# Side-chain replacements in a minibinder against TsaE

The target is the tRNA threonylcarbamoyladenosine biosynthesis protein TsaE from Mycoplasmatota: MQKEIKCNTIQELQEWVNNNFDLFNQKKIILLDGDLGAGKTTLVQLIGKKLGIKQKITSPSFSYMKTYDGLVHIDLYNYKGDLEEFEDYFEDNIVCIEWSNLKEINYANCIKIQASLLDNDFHHFEIKEII

The starting design is a 94-residue minibinder: SEELRRRYAAEVEAFVRKLRERPEELVRQLRRLIEEAGGDEDVREIVAVLLSIVEFRELFTDEELEEILIEQLEAARAQGLEGEFARLMREALR

Predicted complex (target, then binder):
Amino acid sequence: MQKEIKCNTIQELQEWVNNNFDLFNQKKIILLDGDLGAGKTTLVQLIGKKLGIKQKITSPSFSYMKTYDGLVHIDLYNYKGDLEEFEDYFEDNIVCIEWSNLKEINYANCIKIQASLLDNDFHHFEIKEII
Amino acid sequence: SEELRRRYAAEVEAFVRKLRERPEELVRQLRRLIEEAGGDEDVREIVAVLLSIVEFRELFTDEELEEILIEQLEAARAQGLEGEFARLMREALR
Repeated sequence: MQKEIKCNTIQELQEWVNNNFDLFNQKKIILLDGDLGAGKTTLVQLIGKKLGIKQKITSPSFSYMKTYDGLVHIDLYNYKGDLEEFEDYFEDNIVCIEWSNLKEINYANCIKIQASLLDNDFHHFEIKEII
Repeated sequence: SEELRRRYAAEVEAFVRKLRERPEELVRQLRRLIEEAGGDEDVREIVAVLLSIVEFRELFTDEELEEILIEQLEAARAQGLEGEFARLMREALR
């Protein structure tokens, strides 16, 4: 497990995903916090690539959730409902939830990742919690 | 759709061009639009979509990024937000 990375290339971030993938697959629920442009959606894309998903993984945006074979991608930015409404889709999937800090979330088995854009086009990703 | 592709070709091309040439400036403009929105949820969601496309830039060709923008415009149209999406794309280029 590599707790954090500072990177400015997709290849570096993919390697970080690959090195942590066993943990991601063990916990299943990945909570992604960070400001706009920090790299949250890019991280989800790379997790999907590791899963063998061939579709373009893009923000769920106006639908709040998109599902793929092995992956559920949720964006809570404008979502007013309960996160429980999506939980029927979680089984057998890695679940990536962007803007997770906008809801009170108390899952017993999850990872919290903080994404940040640094001054020199570097991005910082850090596993803040493993529950 | 082909209609949206024709209608927004210039805006989509301009956005992708700025995204390649000045990505940091584009991010700054998009963040400014969020600050100016004063809690407008539709504006925030549209800007979040545009920022995600900037994040993706290294994964796709210019043509693919243009196609992604058209797909998102179509999704916005389904929610009655086509005009707002197009407006925010243009404002981000200022």

The site is made largely of target loops. Binder helix 3 runs past the target's Leu36 to Thr42 stretch and reaches its Tyr77 and Asn78. Helix 4 lies along target Lys56 and Thr58, while helices 3, 4 and 5 gather around target Phe62.

All structures, and all gains, losses and ties, are computed estimates rather than measurements. Each variant makes replacements in the current lead, the best binder so far, and is compared with it.

## Arg57Gly

Does helix 3 need the side chain of Arg57?

Prediction: Computed binding is about the same. Neither residue has a steady target contact, which may explain the indifference. Binder Glu67 gains a salt bridge with target Lys56, but the starting design remains the current lead.

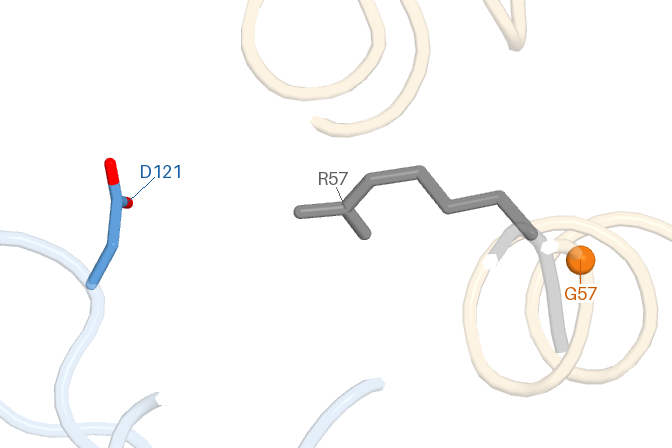
Arg57Gly with target Asp121, showing the old side chain in gray, the new in orange and target residues in blue. Throughout, dashed lines are the polar contacts of just the one model drawn; the description keeps to bonds found in a majority of the models.

## Phe56Arg and Arg57Glu

What if these helix 3 neighbors become arginine and glutamate?

Prediction: The pair ranks worse and is dropped. Phe56 had rested against target Thr41 and Thr58, but the variant cannot be placed reliably on the target, so there are no new contacts to explain the loss.

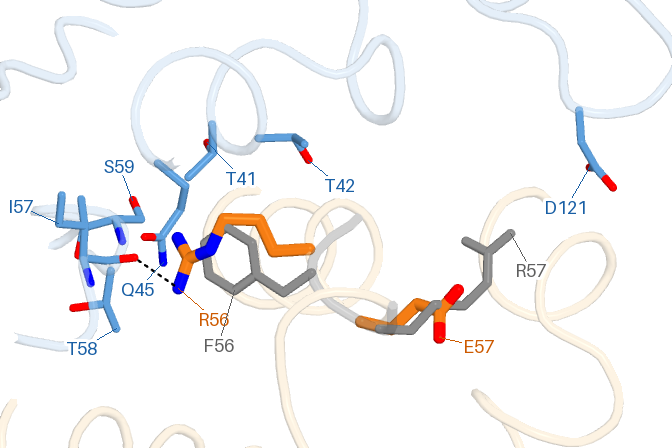
Phe56Arg and Arg57Glu with target Thr41, Thr58 and Asp121.

## Val49His

How does histidine fare in place of Val49 on helix 3?

Prediction: Computed binding holds level, so valine stays. Valine only grazes target Ser61 and Phe62, whereas histidine packs against both and hydrogen-bonds to target Ser59. The added contacts bring no evident benefit.

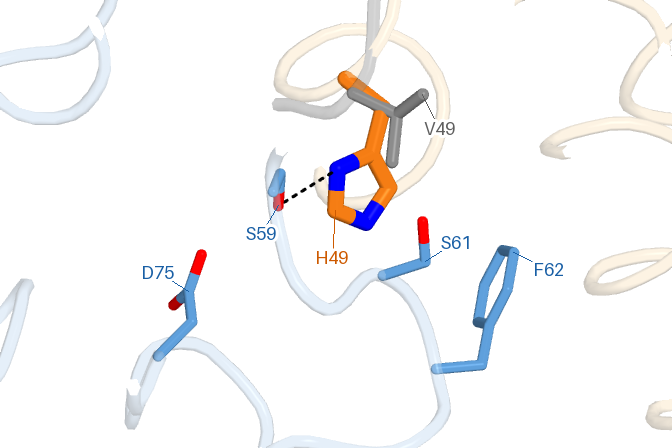
Val49His with target Ser59, Ser61 and Phe62.

## Phe56Ser

What happens when Phe56 on helix 3 shrinks to serine?

Prediction: Computed binding goes up sharply, and this variant becomes the current lead. The ring's packing against target Thr41 and Thr58 disappears, and serine just brushes target Thr42 and Gln45. Elsewhere, binder Glu67 forms a salt bridge with target Lys56 and binder Gln72 hydrogen-bonds to the backbone of target Ser59, while binder Glu41 loses its backbone bond to target Asn78. Removing bulk may let helix 4 settle against the target.

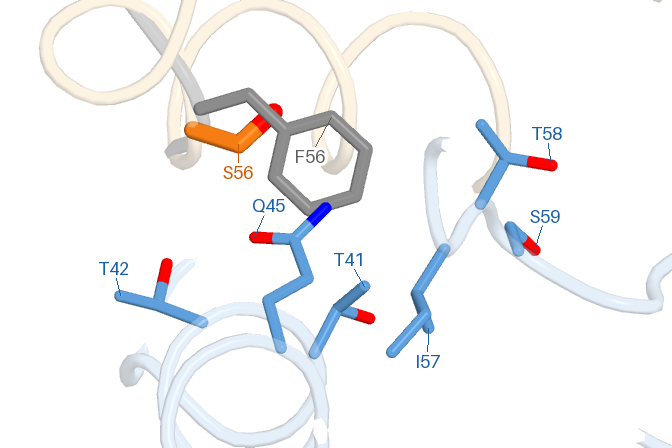
Phe56Ser with target Thr41, Thr42, Gln45 and Thr58.

## Glu45Gln

Does it matter whether helix 3 carries an acid or an amide at position 45?

Prediction: The amide is predicted to strengthen binding and is carried forward. Glutamate packed against target Ser61 and Phe62 and hydrogen-bonded to Asn78. Glutamine keeps that bond, adds bonds to the backbone and side chain of target Ser61, and lies against Phe62, Tyr77 and Asn78. An amide can donate hydrogen bonds as well as accept them, which probably suits these loops. The gain comes despite binder Glu55 losing contact with target Thr42.

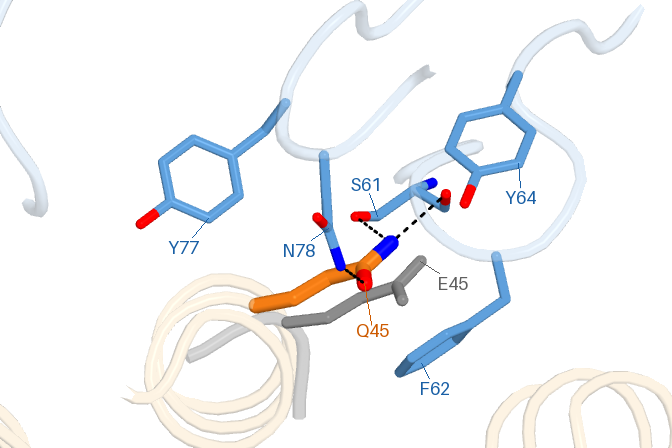
Glu45Gln with target Ser61, Phe62, Tyr77 and Asn78.

## Gln45Met

What does methionine do at the same position?

Prediction: It ranks worse, and glutamine stays. Methionine touches target Ser61, Phe62, Tyr77 and Asn78 but makes none of the amide's hydrogen bonds. Filling the space appears to be only part of the job.

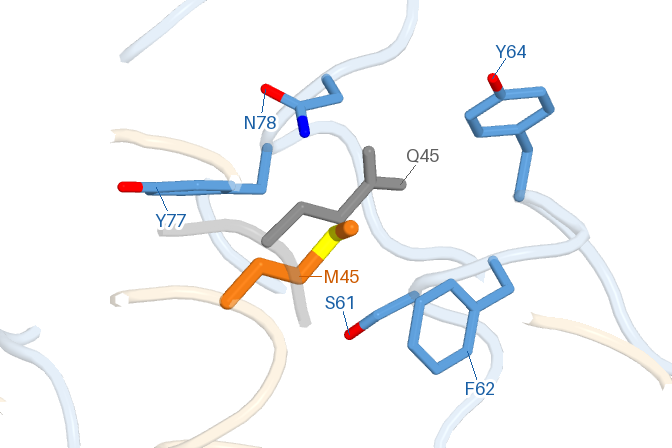
Gln45Met with target Ser61, Phe62, Tyr77 and Asn78.

## Gln72Leu

On helix 4, what follows from exchanging Gln72 for leucine?

Prediction: Computed binding falls steeply, so the replacement is discarded. The hydrogen bond to the backbone of target Ser59 is gone, and leucine scarcely reaches Ser59 or Phe62. Binder Gln45 also loses its bonds to target Ser61, suggesting that the two glutamines hold this loop together.

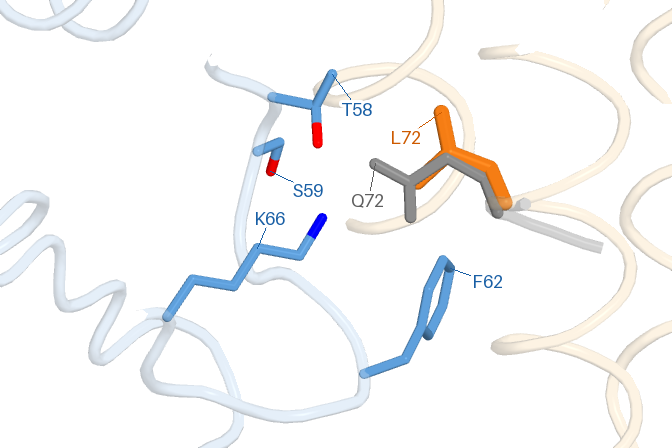
Gln72Leu with target Ser59 and Phe62.

## Glu55Thr and Ala76Leu

How does a shorter residue on helix 3 combine with a larger one on helix 4?

Prediction: Together they are predicted to weaken binding, and neither is kept. Glu55 packed against target Gly37, while threonine only skims Gly37, Thr42 and His123. Leu76 meets target Phe62 as alanine did. Binder Ser56 gains a hydrogen bond to target Gln45, but binder Gln72 loses its backbone bond, and binder Gln45 and Val49 lose some packing. Either replacement could be responsible.

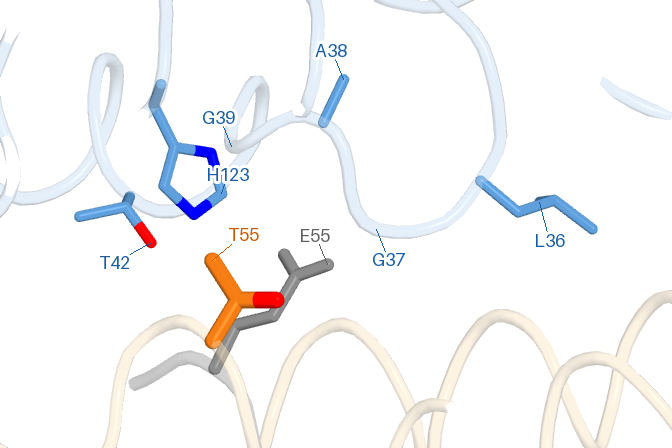
Glu55Thr with target Gly37, Thr42 and His123.

## Ile68Glu and Ala75Lys

What if two nonpolar residues on helix 4 take on charges?

Prediction: The variant ranks far worse and is set aside. Glu68 retains isoleucine's packing against target Lys56 and Thr58, adding a salt bridge and a hydrogen bond to them, respectively. Lys75, however, gives up alanine's contact with target Phe62 and sits near the positive target Lys66. Binder Gln45 also loses its bonds to target Ser61. These costs may outweigh the contacts gained here and elsewhere, though neither replacement is tested alone.

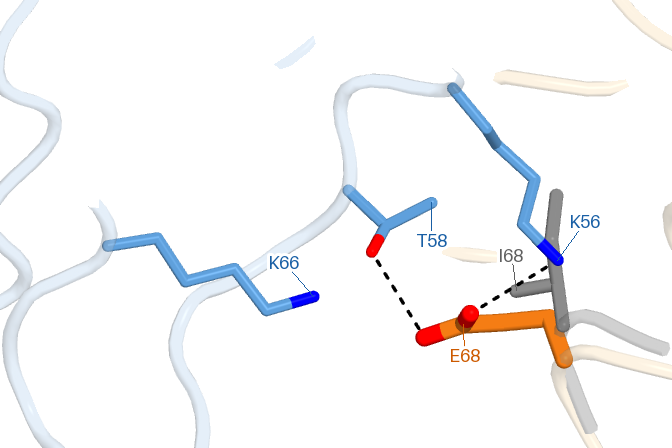
Ile68Glu with target Lys56, Thr58 and Lys66.

## Ala48Leu

What comes of enlarging Ala48 on helix 3 to leucine?

Prediction: Computed binding is essentially unchanged, and the current lead stands. Alanine hardly reaches target Leu36, while leucine packs against Leu36, Tyr77 and Trp99. The contacts do not explain why this earns nothing.

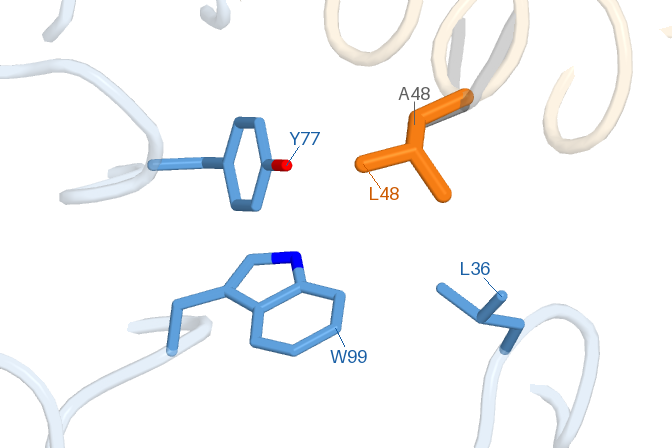
Ala48Leu with target Leu36, Tyr77 and Trp99.

## Arg44Phe and Ala48Asp

How does that same patch respond to a ring and an acid, one helical turn apart?

Prediction: Computed binding goes up, and both replacements join the current lead. Arg44 packed against and hydrogen-bonded to target Tyr77; phenylalanine contacts Leu36, Tyr77 and Trp99, a plausible match for their nonpolar surfaces. Asp48 packs against target Leu36 and Trp99 and hydrogen-bonds to the latter, although it lies near the like-charged target Asp75. Binder Glu41 loses a bond to target Tyr77. The credit belongs to the pair.

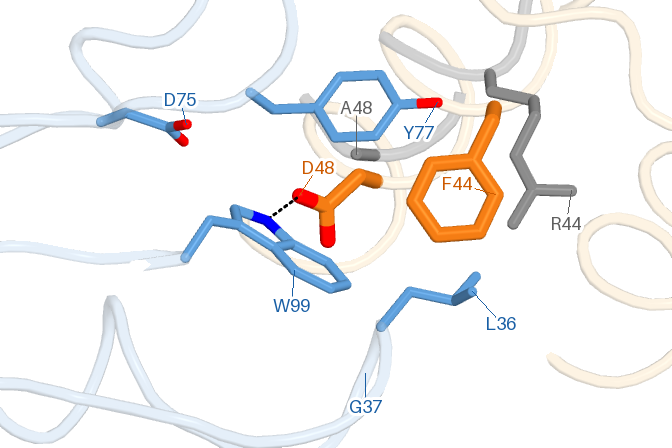
Arg44Phe and Ala48Asp with target Leu36, Asp75, Tyr77 and Trp99.

## Glu55Tyr and Gln79Arg

What about tyrosine on helix 3 together with arginine on helix 4?

Prediction: The variant ranks about level and is not adopted. Tyrosine trades glutamate's contact with target Gly37 and bond to the Gly39 backbone for packing against Gly39, Thr42 and His123. Arg79 keeps glutamine's bond to the backbone of target Phe62 but not its packing, and binder Glu71 gains a bond to target Thr58. Gains and losses may cancel.

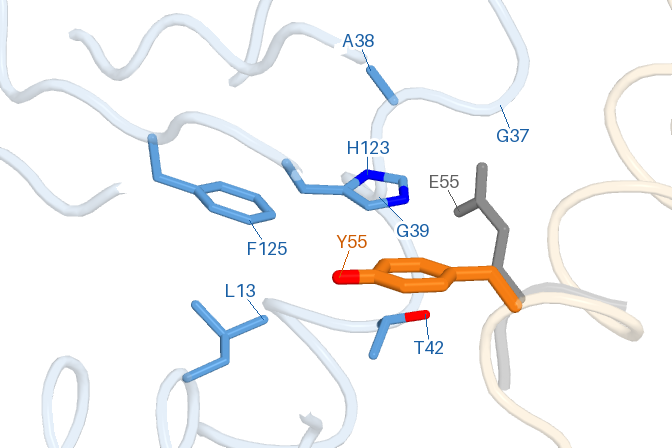
Glu55Tyr with target Gly37, Gly39, Thr42 and His123.

## Leu51Ile and Glu58Arg

Does helix 3 respond to a shifted branch and a reversed charge?

Prediction: Computed binding barely moves, and neither is kept. Isoleucine retains leucine's contact with target Leu36 but not Gly37, and binder Gln79 stops packing against target Phe62. Position 58 rests against target Ile10 with either charge, suggesting that its carbon chain supplies that contact.

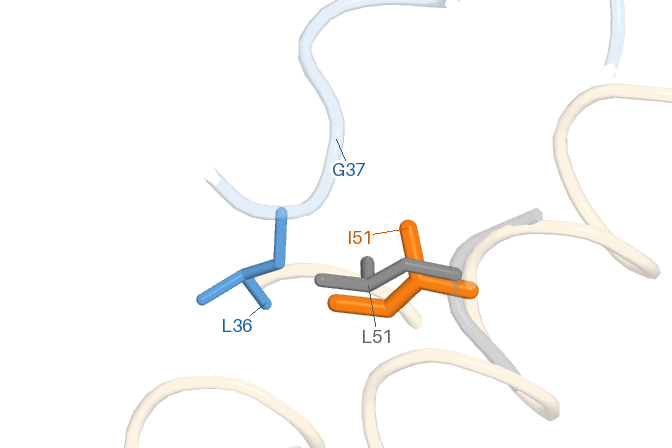
Leu51Ile with target Leu36 and Gly37.

## Gln45Met and Ser52Asp

What if methionine at 45 is paired with aspartate farther along helix 3?

Prediction: Computed binding goes down, so the current lead stays. Methionine again forfeits the hydrogen bonds to target Ser61 and Asn78. Asp52 adds a hydrogen bond to serine's packing against target Thr41, but approaches the negative target Glu98. Gln45Met ranked worse alone and may account for the loss, leaving aspartate's effect uncertain.

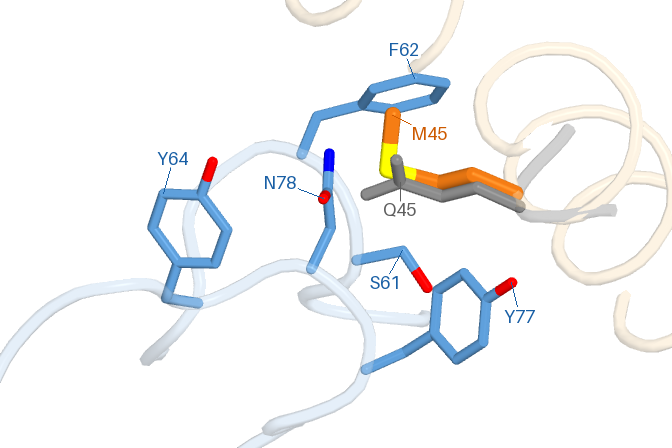
Gln45Met with target Ser61, Phe62, Tyr77 and Asn78.

## Asp48Phe

With target Asp75 nearby, what happens when Asp48 on helix 3 becomes phenylalanine?

Prediction: The replacement is predicted to weaken binding, and aspartate remains. The ring keeps the packing against target Leu36 and Trp99 and removes the like charge, but loses the hydrogen bond to Trp99. That bond may be worth more than the repulsion costs, or the ring may be too bulky beside binder Phe44.

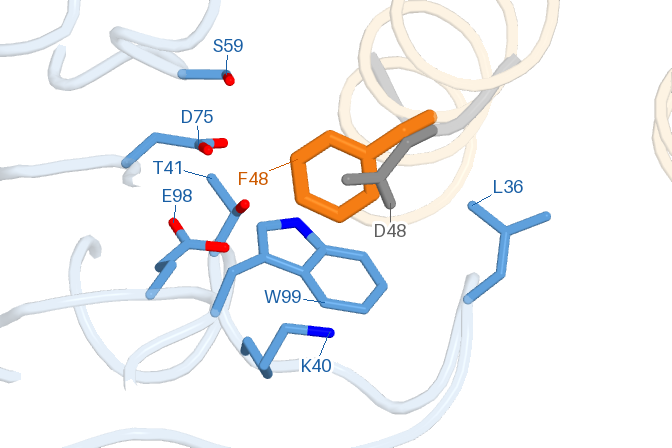
Asp48Phe with target Leu36, Asp75 and Trp99.

## Phe60Leu and Glu71Ser

How do smaller residues fare in the loop after helix 3 and on helix 4?

Prediction: They rank worse and are dropped. Leu60 still packs against target Lys56, while Ser71 loses glutamate's faint contact with it. The lysine's salt bridge shifts from binder Glu67 to Glu64, and binder Ile68 no longer packs against it. A looser fit there may explain the decline, despite new polar contacts elsewhere.

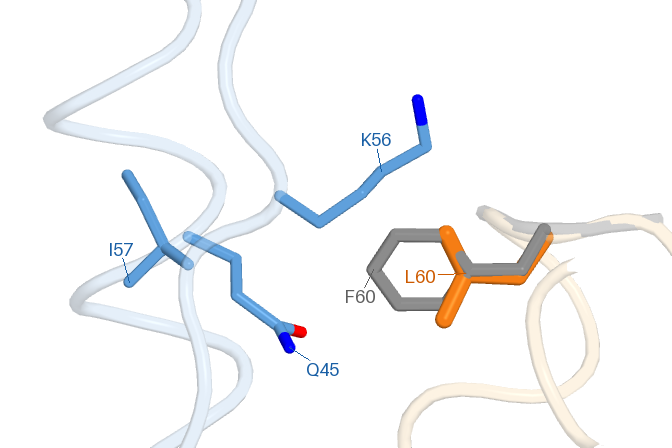
Phe60Leu with target Gln45, Lys56 and Ile57.

## Leu51Met

Does a flexible methionine differ from Leu51 on helix 3?

Prediction: The two rank about equally, so leucine stays. Like isoleucine, methionine touches target Leu36 but not Gly37, and binder Glu41 gains a salt bridge with target Lys80. The position seems to tolerate several nonpolar shapes.

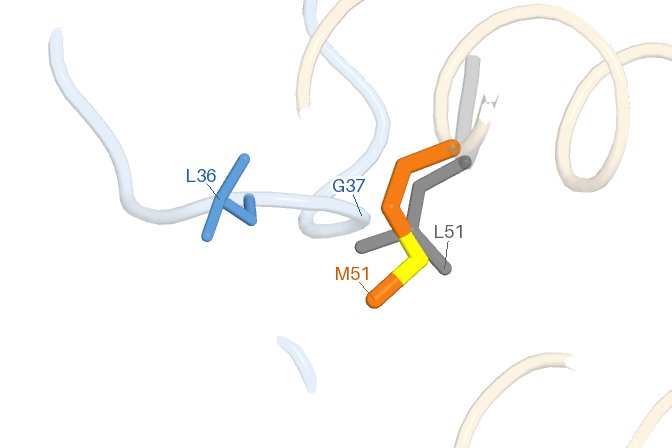
Leu51Met with target Leu36 and Gly37.

## Glu64Gln

What is the effect of neutralizing Glu64 on helix 4?

Prediction: Computed binding is much as before, and the replacement is not kept. Both residues pack against target Lys56. In the current lead the salt bridge comes from binder Glu67, which may make this charge dispensable.

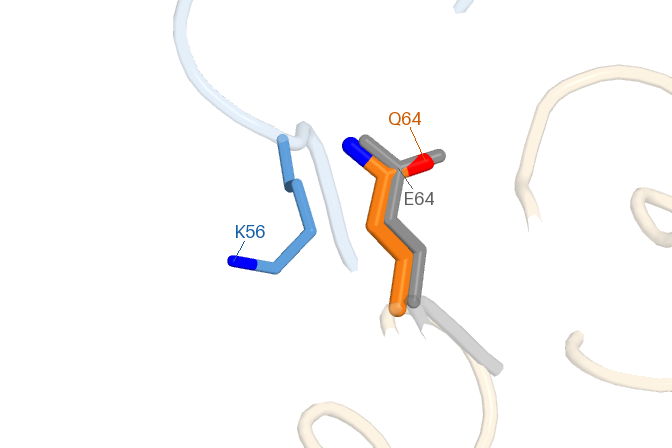
Glu64Gln with target Lys56.

## What this target wants from a binder

The best design carries Arg44Phe, Glu45Gln, Ala48Asp and Phe56Ser. Its predicted binding is greatly improved over the start, and its interface is modelled with confidence.

Its sequence is: SEELRRRYAAEVEAFVRKLRERPEELVRQLRRLIEEAGGDEDVFQIVDVLLSIVESRELFTDEELEEILIEQLEAARAQGLEGEFARLMREALR

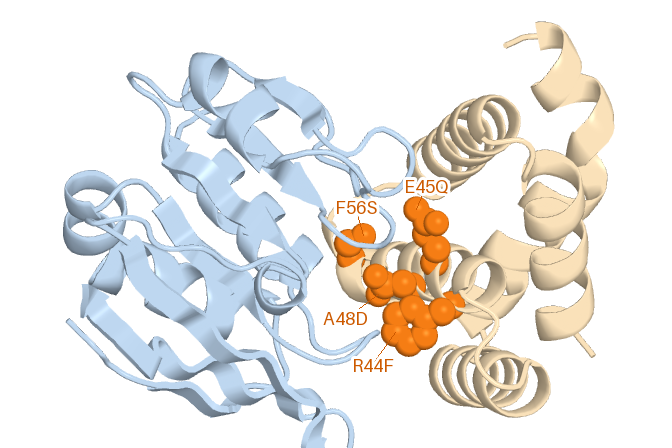
The final complex, with the target in pale blue, the binder in pale orange and side chains that differ from the start as orange spheres.

The predictions favor glutamines at binder positions 45 and 72, where they hydrogen-bond to target Ser61, Asn78 and Ser59, and a small serine over phenylalanine at 56. Against target Leu36, Tyr77 and Trp99, they favor an aromatic ring at binder position 44 paired with a short hydrogen-bond acceptor at 48. Around these, the best design keeps binder Ile46, Ala75, Ala76 and Leu81 against target Phe62, and binder Phe60, Glu67 and Ile68 against target Lys56, although their individual contributions are not isolated.

Binder positions 49, 51, 58 and 64 appear tolerant of the replacements tried. The predictions disfavor nonpolar substitutes for Gln45 or Gln72 and phenylalanine at 48. On the weaker evidence of paired replacements, they also warn against adding charges at 68 and 75, trimming 60 and 71, or combining Thr55 with Leu76 or Arg56 with Glu57. Extra contacts alone do not reliably improve predicted binding; preserving the hydrogen bonds to the target's Ser59 to Ser61 stretch is the better guide.